Substitutions in a minibinder against U24-ctenitoxin-Pn1a

The target was U24-ctenitoxin-Pn1a from Phoneutria nigriventer.

Target sequence: ARPKSDCEKHRESTEKTGTIMKLIPKCKENSDYEELQCYEDSKFCVCYDKKGHAASPISTKVKECGCYLKQKERKDSGRESAIIPQCEEDGKWAKKQLWEFNKSCWCVDEKGEQVGKIHHDCDSLKCE

Starting binder sequence: MKELIEKFGDVIDRKVLEKMAELMDREDEFVLERKGYTLAAYRRKVDKEKKTAKYVIMVFDKNGRPIRAARVEVPLEELLNN

Structure prediction before any mutation:
């Protein structure tokens, strides 16, 4: 038998404890964690990285995970010059992105990809 | 308060349970972050005849994995007296 994934092990551990409420994590068909974990009774959601660790706040407002996952990936890299994306509460990319390393900024689309040029007068930049 | 201690007293210290009770008097939703765990609460329902509110409360570990969840019903009269 193939080795069980972290998500599968997590499911088995939760199932064995016999919890009153369903706290079982959701795994994809390929056995990775589903990125957005939501708990139906409470409406709270959280984004999980590949290890099943939170990449977002626990919140009723989180709806998607792309920005939060990139944010955690960049923070985990440990690089001082890493660009740490700014995310809205629901997990969408903030439309204006800032890089503190060199005080630059730019607008992004829904996928977090740059639209237009890099600017350095960030207070005056309007995105949309 | 008795239901909160009964359902969560083994994982949540008394000061945090008291803070929860205060917030449940005023807030329909809140999150408390502490060292080692996060507590999240959501008011599902108000029963105006019984003057109670029903909350779903979840406790998450330091990695964001849930370790406890339960439903709790609390009197609303405490809210009206504040």
């Amino acid at each position: 038998a193939r080795p069980k994934s972290d998500c599968e092990k997590h499911r088995e551990s939760t199932e064995k404890t016999g919890t009153i409420m369903k706290l079982i994590p959701k795994c994809k068909e390929n056995s990775d964690y589903e990125e957005l974990q939501c708990y139906e009774d409470s409406k709270f959601c959280v984004c999980y990285d590949k290890k099943g660790h939170a990449a977002s706040p626990i919140s009723t407002k989180v709806k998607e995970c792309g920005c939060y996952l990139k944010q955690k990936e960049r923070k985990d890299s440990g690089r001082e010059s890493a660009i740490i994306p700014q995310c809205e509460e629901d997990g969408k990319w903030a439309k204006k992105q800032l890089w503190e390393f060199n005080k630059s900024c730019w607008c992004v689309d829904e996928k977090g990809e740059q639209v237009g040029k890099i600017h350095h007068d960030c207070d005056s930049l309007k995105c949309e | 308060m008795k239901e909160l201690i009964e359902k969560f007293g083994d994982v949540i210290d008394r000061k945090v349970l008291e803070k929860m009770a205060e917030l449940m008097d005023r807030e329909d939703e809140f999150v408390l972050e502490r060292k080692g765990y996060t507590l999240a609460a959501y008011r599902r329902k108000v029963d105006k005849e019984k003057k109670t509110a029903k909350y779903v409360i979840m406790v998450f570990d330091k990695n964001g994995r849930p370790i406890r969840a339960a439903r709790v019903e609390v009197p609303l009269e405490e809210l009206l007296n504040n």

All structures and binding effects described here were computed, and would need experiments to confirm them.

Introduced into the starting binder, p.Glu29Pro and p.Pro66Ala produced no net change in predicted binding. Both positions lay in loops. Proline at 29 stayed against target Thr60 but gave up the glutamate's hydrogen bond to it, while alanine at 66 kept the proline's contacts with target Leu23 and Tyr39. A methyl group seemed enough for that hydrophobic spot. The starting design remained the current lead.

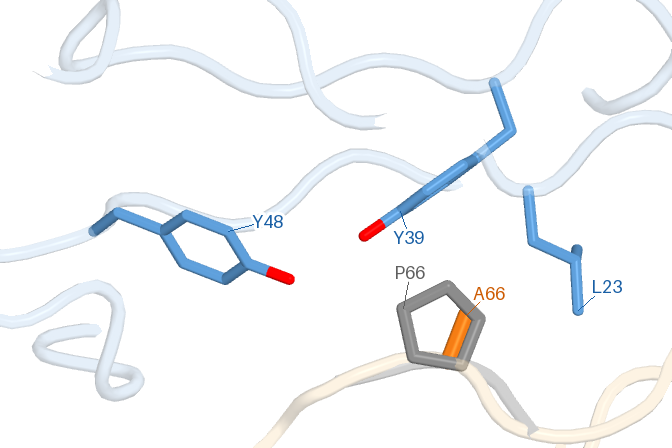
Binder p.Pro66Ala near target Leu23, Tyr39 and Tyr48, with the old side chain gray, the new one orange and target residues blue. Only one of the repeated predictions is pictured each time, with dashes for its possible hydrogen bonds; some don't hold up in repeat predictions, and the text doesn't count them.

For p.Arg44Lys against the current lead, the computed outcome was flat for binding. On the binder's second strand, lysine preserved the arginine's salt bridge with target Asp41 and added a hydrogen bond to that residue's backbone. Either positive side chain apparently served, and the substitution was not kept.

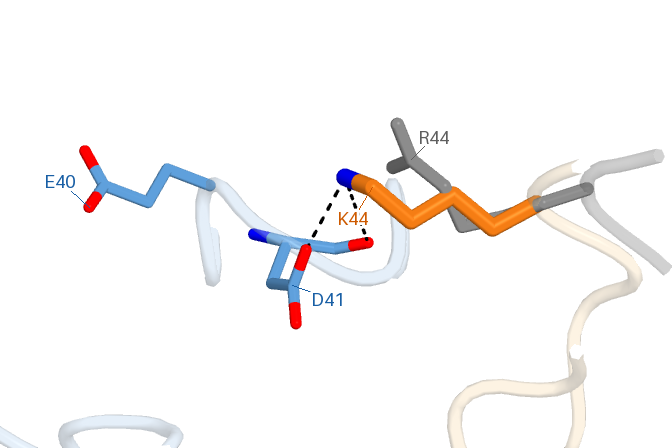
Binder p.Arg44Lys with target Glu40 and Asp41.

When p.Glu29Lys, p.Gly64Phe and p.Pro66Met were applied together, predicted binding fell sharply. The complex could not be modelled reliably, so the new contacts were unknown. In the current lead, Gly64 made a backbone hydrogen bond to target Tyr48, and Pro66 rested against target Leu23 and Tyr39. Larger side chains may have distorted this loop, since glycine allows backbone angles that other residues resist, but the charge reversal at binder position 29 could also have contributed. The variant was dropped.

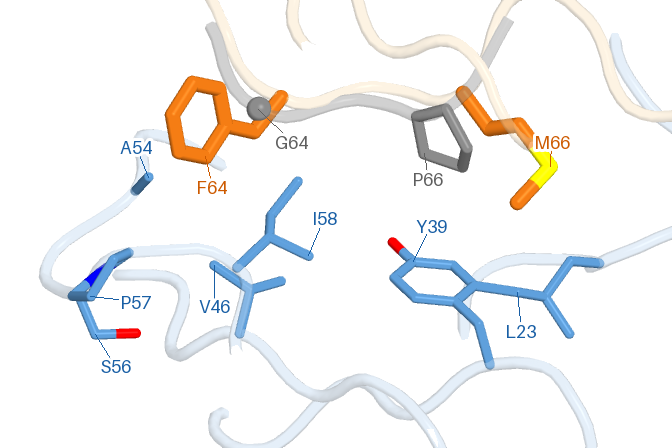
Binder p.Gly64Phe and p.Pro66Met among target residues including Leu23, Tyr39, Ala54 and Ile58.

In the variant with p.Tyr42Gln, p.Asn63Trp and p.Arg71Lys, the modelled interaction was preserved. Glutamine on the second strand lost the tyrosine's contact with target Phe44 but hydrogen-bonded to the backbone of target Ser42. Tryptophan in the loop kept the contact with target His53 and the main-chain hydrogen bond to target Ala54. Binder positions 44 and 71 both lost their salt bridges to target Asp41, suggesting that these were dispensable here. The current lead stood.

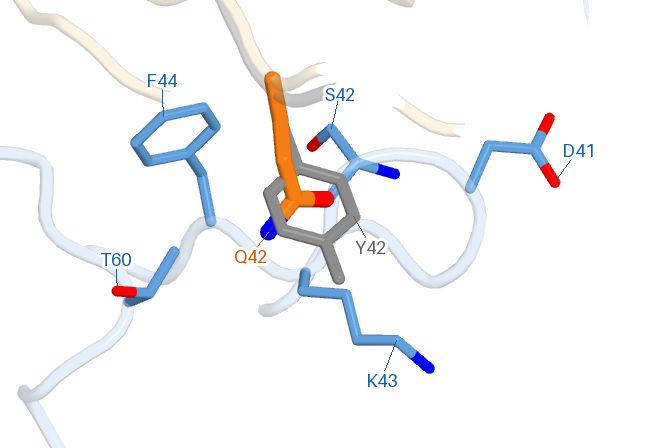
Binder p.Tyr42Gln with target Asp41, Ser42, Lys43, Phe44 and Thr60.

The pair p.Arg44Asn and p.Ala69Asn likely left complex formation unaffected, according to the prediction. The shorter, neutral residue at 44 lost the salt bridge to target Asp41 and found no lasting partner. On the fourth strand, asparagine at 69 touched target Ile20 and Leu23, where alanine had touched target Met21 and Leu23. Neither substitution was carried forward.

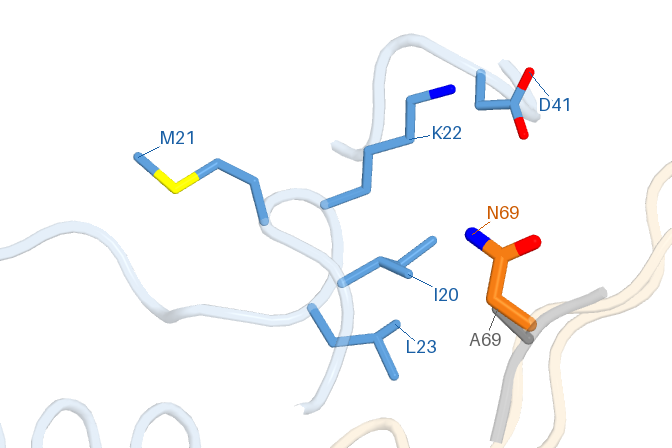
Binder p.Ala69Asn with target Ile20, Met21, Lys22, Leu23 and Asp41.

When we introduced p.Tyr42Phe, p.Arg44Ile and p.Met58Leu, what we saw was looser predicted binding. Phenylalanine stayed against target Lys43 and Phe44 but lost the hydrogen bond to the former, and both salt bridges to target Asp41 disappeared. On the third strand, leucine touched only target Tyr39, whereas methionine had also reached target Ser42. Because similar polar losses had been tolerated earlier, the branched, shorter side chain at 58 was a plausible cause, though it was not tested alone. The variant was set aside.

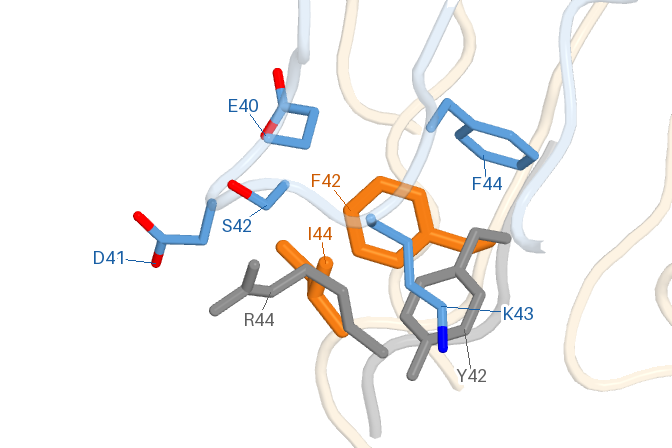
Binder p.Tyr42Phe and p.Arg44Ile beside the target stretch from Glu40 to Phe44.

Introduced into the current lead, p.Thr38Val, p.Met58Asn and p.Arg65Ser produced a large loss in predicted binding, and no dependable bound structure emerged. Binder Arg65 had lain against target His10 and hydrogen-bonded to target Tyr33 and the backbone of target Lys51 and Gly52, a network that serine was probably too short to span. Asparagine at 58 also replaced a hydrophobic partner of target Tyr39, and valine at 38 changed the residue facing target Ile58. These effects could not be separated, and all three substitutions were discarded.

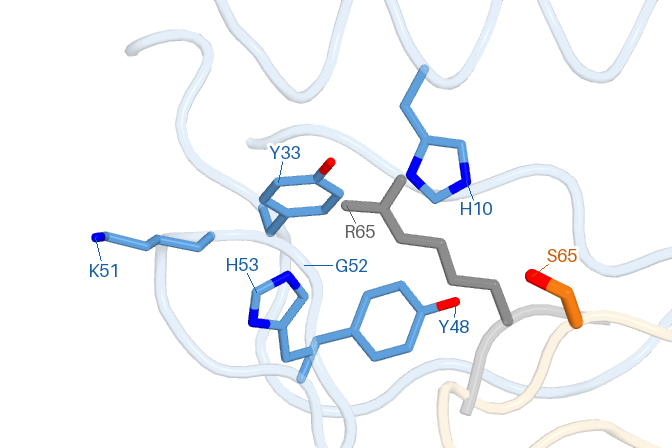
Binder p.Arg65Ser with target His10, Tyr33, Tyr48, Lys51, Gly52 and His53.

For p.Ala40Val, p.Arg44Ile and p.Pro66Leu against the current lead, the computed outcome was strongly negative for binding. The binder could not be placed with confidence. Its Ala40, on the second strand, had sat against target Phe44, and its Pro66 against target Leu23 and Tyr39, so added bulk may have crowded either site. Isoleucine also removed the charge facing target Asp41, although a neutral asparagine had been tolerated at that position. Nothing was retained.

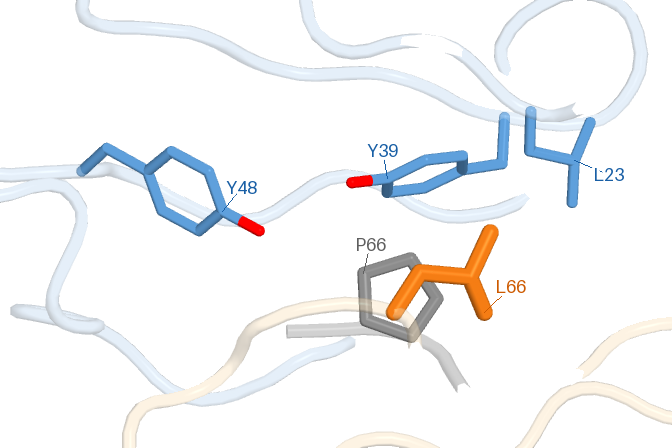
Binder p.Pro66Leu with target Leu23, Tyr39 and Tyr48.

When p.Phe60Leu was applied alone, predicted binding stayed flat. The phenylalanine on the third strand had spanned target Tyr39 and Ile58, and leucine reached only the latter. A smaller hydrophobic residue seemed adequate, perhaps helped by new hydrogen bonds from binder Glu29 and Tyr42 to the target's backbone. The current lead kept its phenylalanine.

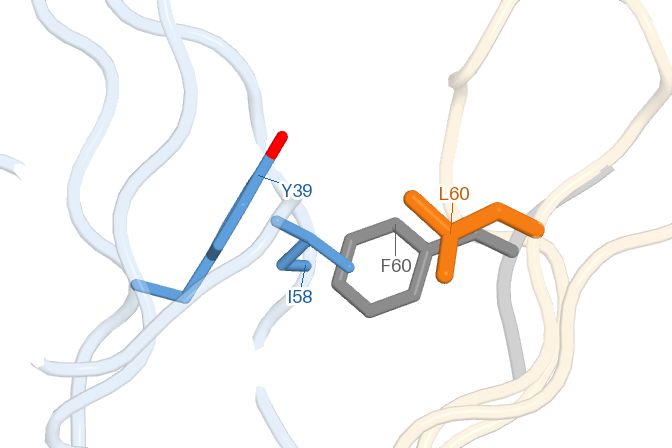
Binder p.Phe60Leu with target Tyr39 and Ile58.

In the variant with p.Asp61Asn, p.Asn63Tyr and p.Ala70Ser, the modelled interaction was strengthened. Tyrosine at loop position 63 retained the contact with target His53 and the main-chain hydrogen bond to target Ala54, while the new strand residues at 61 and 70 made no stable contact. An aromatic ring can lie favorably against histidine, but the earlier variant containing tryptophan there had brought no gain, so the contacts did not settle the cause. Elsewhere, binder Glu29 gained a salt bridge to target Lys43 and binder Tyr42 a hydrogen bond to target Glu40, while binder Arg44 lost its bridge to target Asp41. This variant became the current lead.

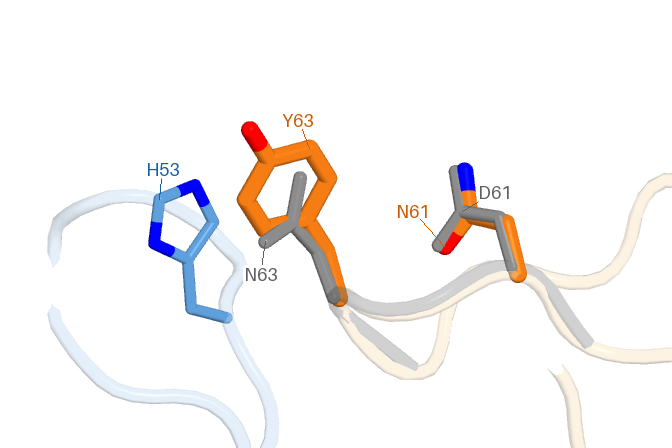
Binder p.Asn63Tyr and p.Asp61Asn with target His53.

Together, p.Tyr42Ala and p.Leu80Lys likely favored complex formation, by a slight computed margin. Alanine gave up the tyrosine's interactions with target Glu40 and Lys43 and kept only the contact with target Phe44, which binder Glu29 now touched too. Position 80, in a loop near the binder's end, had no lasting target contact before or after. The large ring at 42 appeared unnecessary, although either substitution could have supplied the gain. Both were carried forward.

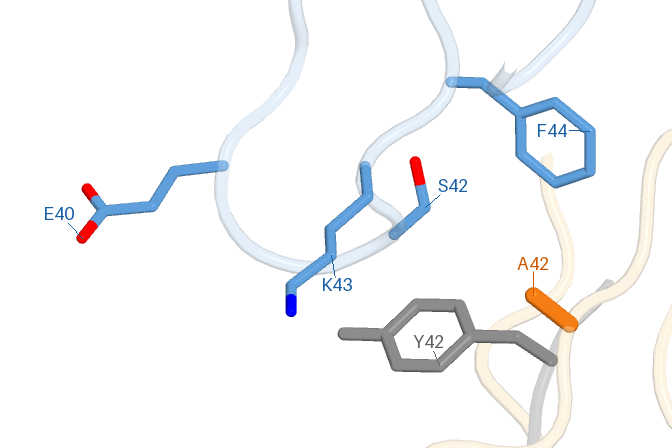
Binder p.Tyr42Ala with target Glu40, Ser42, Lys43 and Phe44.

When we introduced p.Asp13Glu, p.Glu29Pro, p.Arg44Lys and p.Pro66Ala, we saw slightly tighter predicted binding. Lysine at 44 hydrogen-bonded to the backbone of target Asp41, where arginine had been resting against target Ser42 and Lys43. Proline at 29 kept only a packing contact with target Thr60, alanine at 66 still met target Leu23 and Tyr39, and loop position 13 made no steady contact. Three of these substitutions had been neutral in the starting design, so the gain may have depended on their combination, the changed background or binder Glu13. All four entered the current lead.

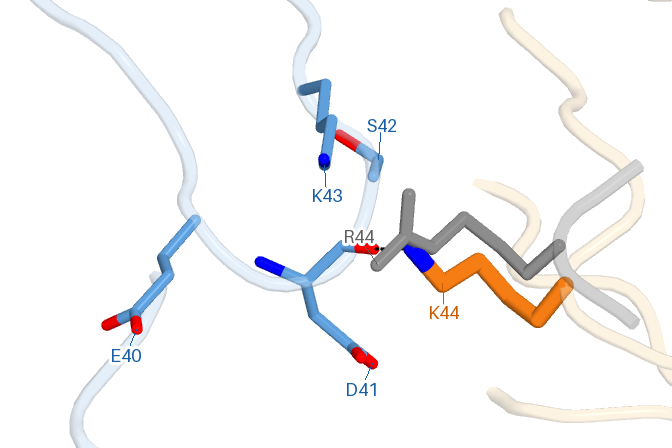
Binder p.Arg44Lys with target Glu40, Asp41, Ser42 and Lys43.

Introduced into that design, p.Val31Ala, p.Ala66Leu and p.Arg71Asn produced a loss in predicted binding. On the first strand, alanine only grazed target Phe44, against which valine had been seated. Asparagine at 71 lost the salt bridge to target Asp41, while leucine at 66 maintained the contacts with target Leu23 and Tyr39. Thinner hydrophobic cover of target Phe44 was one possible reason, alongside the lost charge and the bulkier loop residue. The variant was not kept.

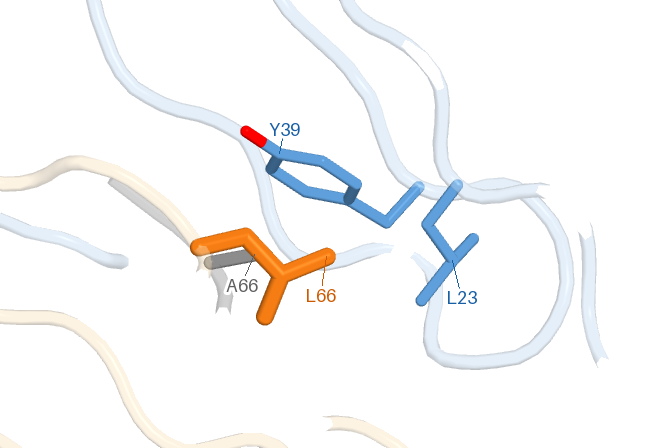
Binder p.Ala66Leu with target Leu23 and Tyr39.

For p.Met20Ala against the current lead, the computed outcome was slightly positive for binding. This position in the binder's second helix had no persistent target contact with either side chain. Binder Ala42 regained a contact with target Phe44 that had lapsed in the current lead, so a small adjustment of the fold was conceivable, but no direct interaction explained the gain. The substitution was adopted.

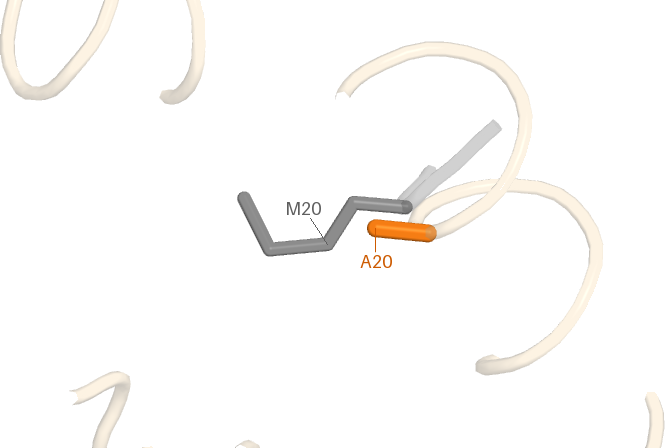
Binder p.Met20Ala, with no target residue close enough to be drawn.

When p.Thr38Trp was applied, predicted binding stayed level. Tryptophan on the second strand met target Ile58 just as threonine had, and binder Met58 picked up a contact with target Phe44. The site apparently had room for a large ring but offered it no new partner. Threonine was retained.

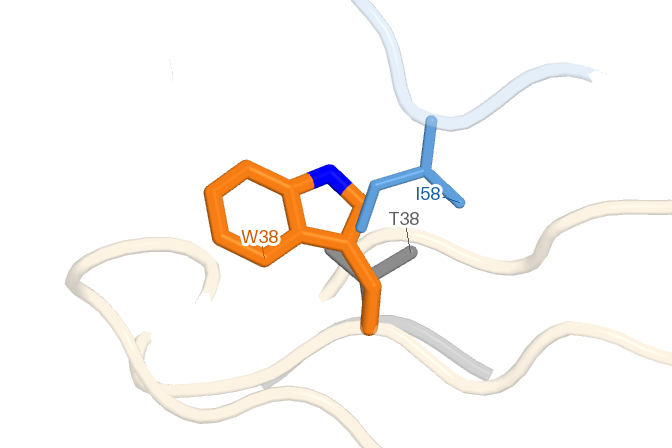
Binder p.Thr38Trp with target Ile58.

In the variant with p.Ala42Phe, p.Val56Thr and p.Ala69Tyr, the predicted interaction was preserved. Phenylalanine extended beyond target Phe44 to target Glu40 and Lys43, and tyrosine beyond target Leu23 to target Ile20, Lys22 and Glu40. On the third strand, threonine met target Glu40 where valine had met target Ser42. Binder Lys44 gained a salt bridge to target Glu40 as binder Arg71 lost its own to target Asp41. The broader contact brought no computed advantage, and the current lead was unchanged.

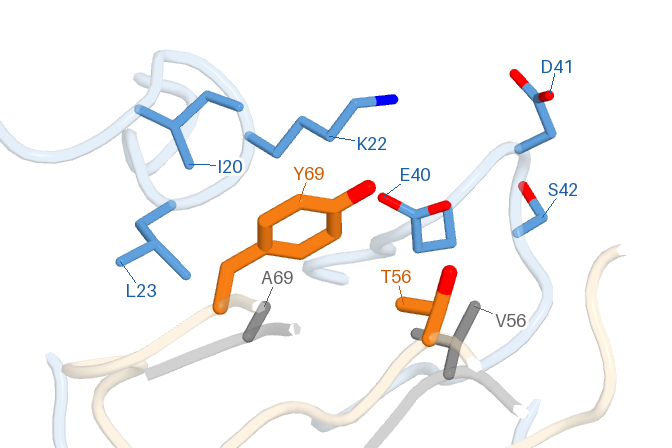
Binder p.Ala69Tyr and p.Val56Thr with target Ile20, Lys22, Leu23, Glu40, Asp41 and Ser42.

The best design overall carried p.Asp13Glu, p.Met20Ala, p.Glu29Pro, p.Tyr42Ala, p.Arg44Lys, p.Asp61Asn, p.Asn63Tyr, p.Pro66Ala, p.Ala70Ser and p.Leu80Lys. Its predicted binding was far better than that of the starting binder, and its interface was modelled with confidence.

Final binder sequence: MKELIEKFGDVIERKVLEKAAELMDREDPFVLERKGYTLAAARKKVDKEKKTAKYVIMVFNKYGRAIRASRVEVPLEELKNN

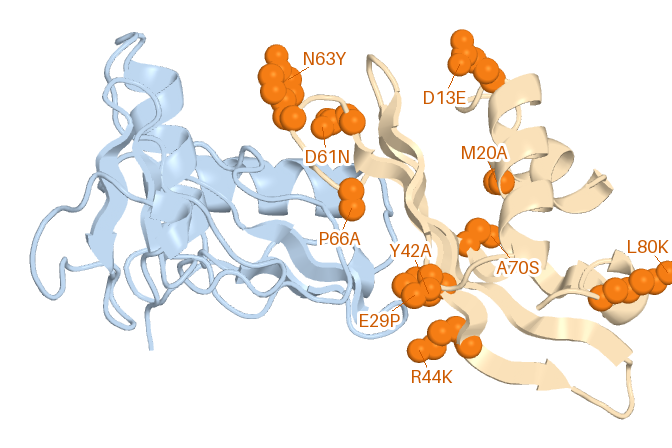
The whole final complex, with the target pale blue, the binder pale orange and the side chains that differ from the start as orange spheres.

The predictions favored a binder whose strands laid a mostly hydrophobic face over the target's nonpolar and aromatic side chains. Binder Val31 and the small Ala40 and Ala42 covered target Phe44, binder Met58 and Phe60 met target Tyr39, and binder Thr38 and Phe60 met target Ile58. Leucine was acceptable at 60, and larger rings at 38, 42 and 69 were accommodated without benefit. Positive side chains at 44 and 71 suited target Asp41, although their salt bridges could be lost without a predicted penalty in some variants.

In the binder's loop from 63 to 66, the favored arrangement was tyrosine at 63 against target His53, glycine at 64 bonding through its backbone to target Tyr48, arginine at 65 reaching target Tyr33 and the backbone of target Lys51 and Gly52, and a compact alanine or proline at 66 against target Leu23 and Tyr39. The predictions argued against adding bulk at binder positions 40, 64 or 66, shortening binder Val31 or Arg65, and replacing binder Met58, though each of these cautions came from variants with several substitutions at once.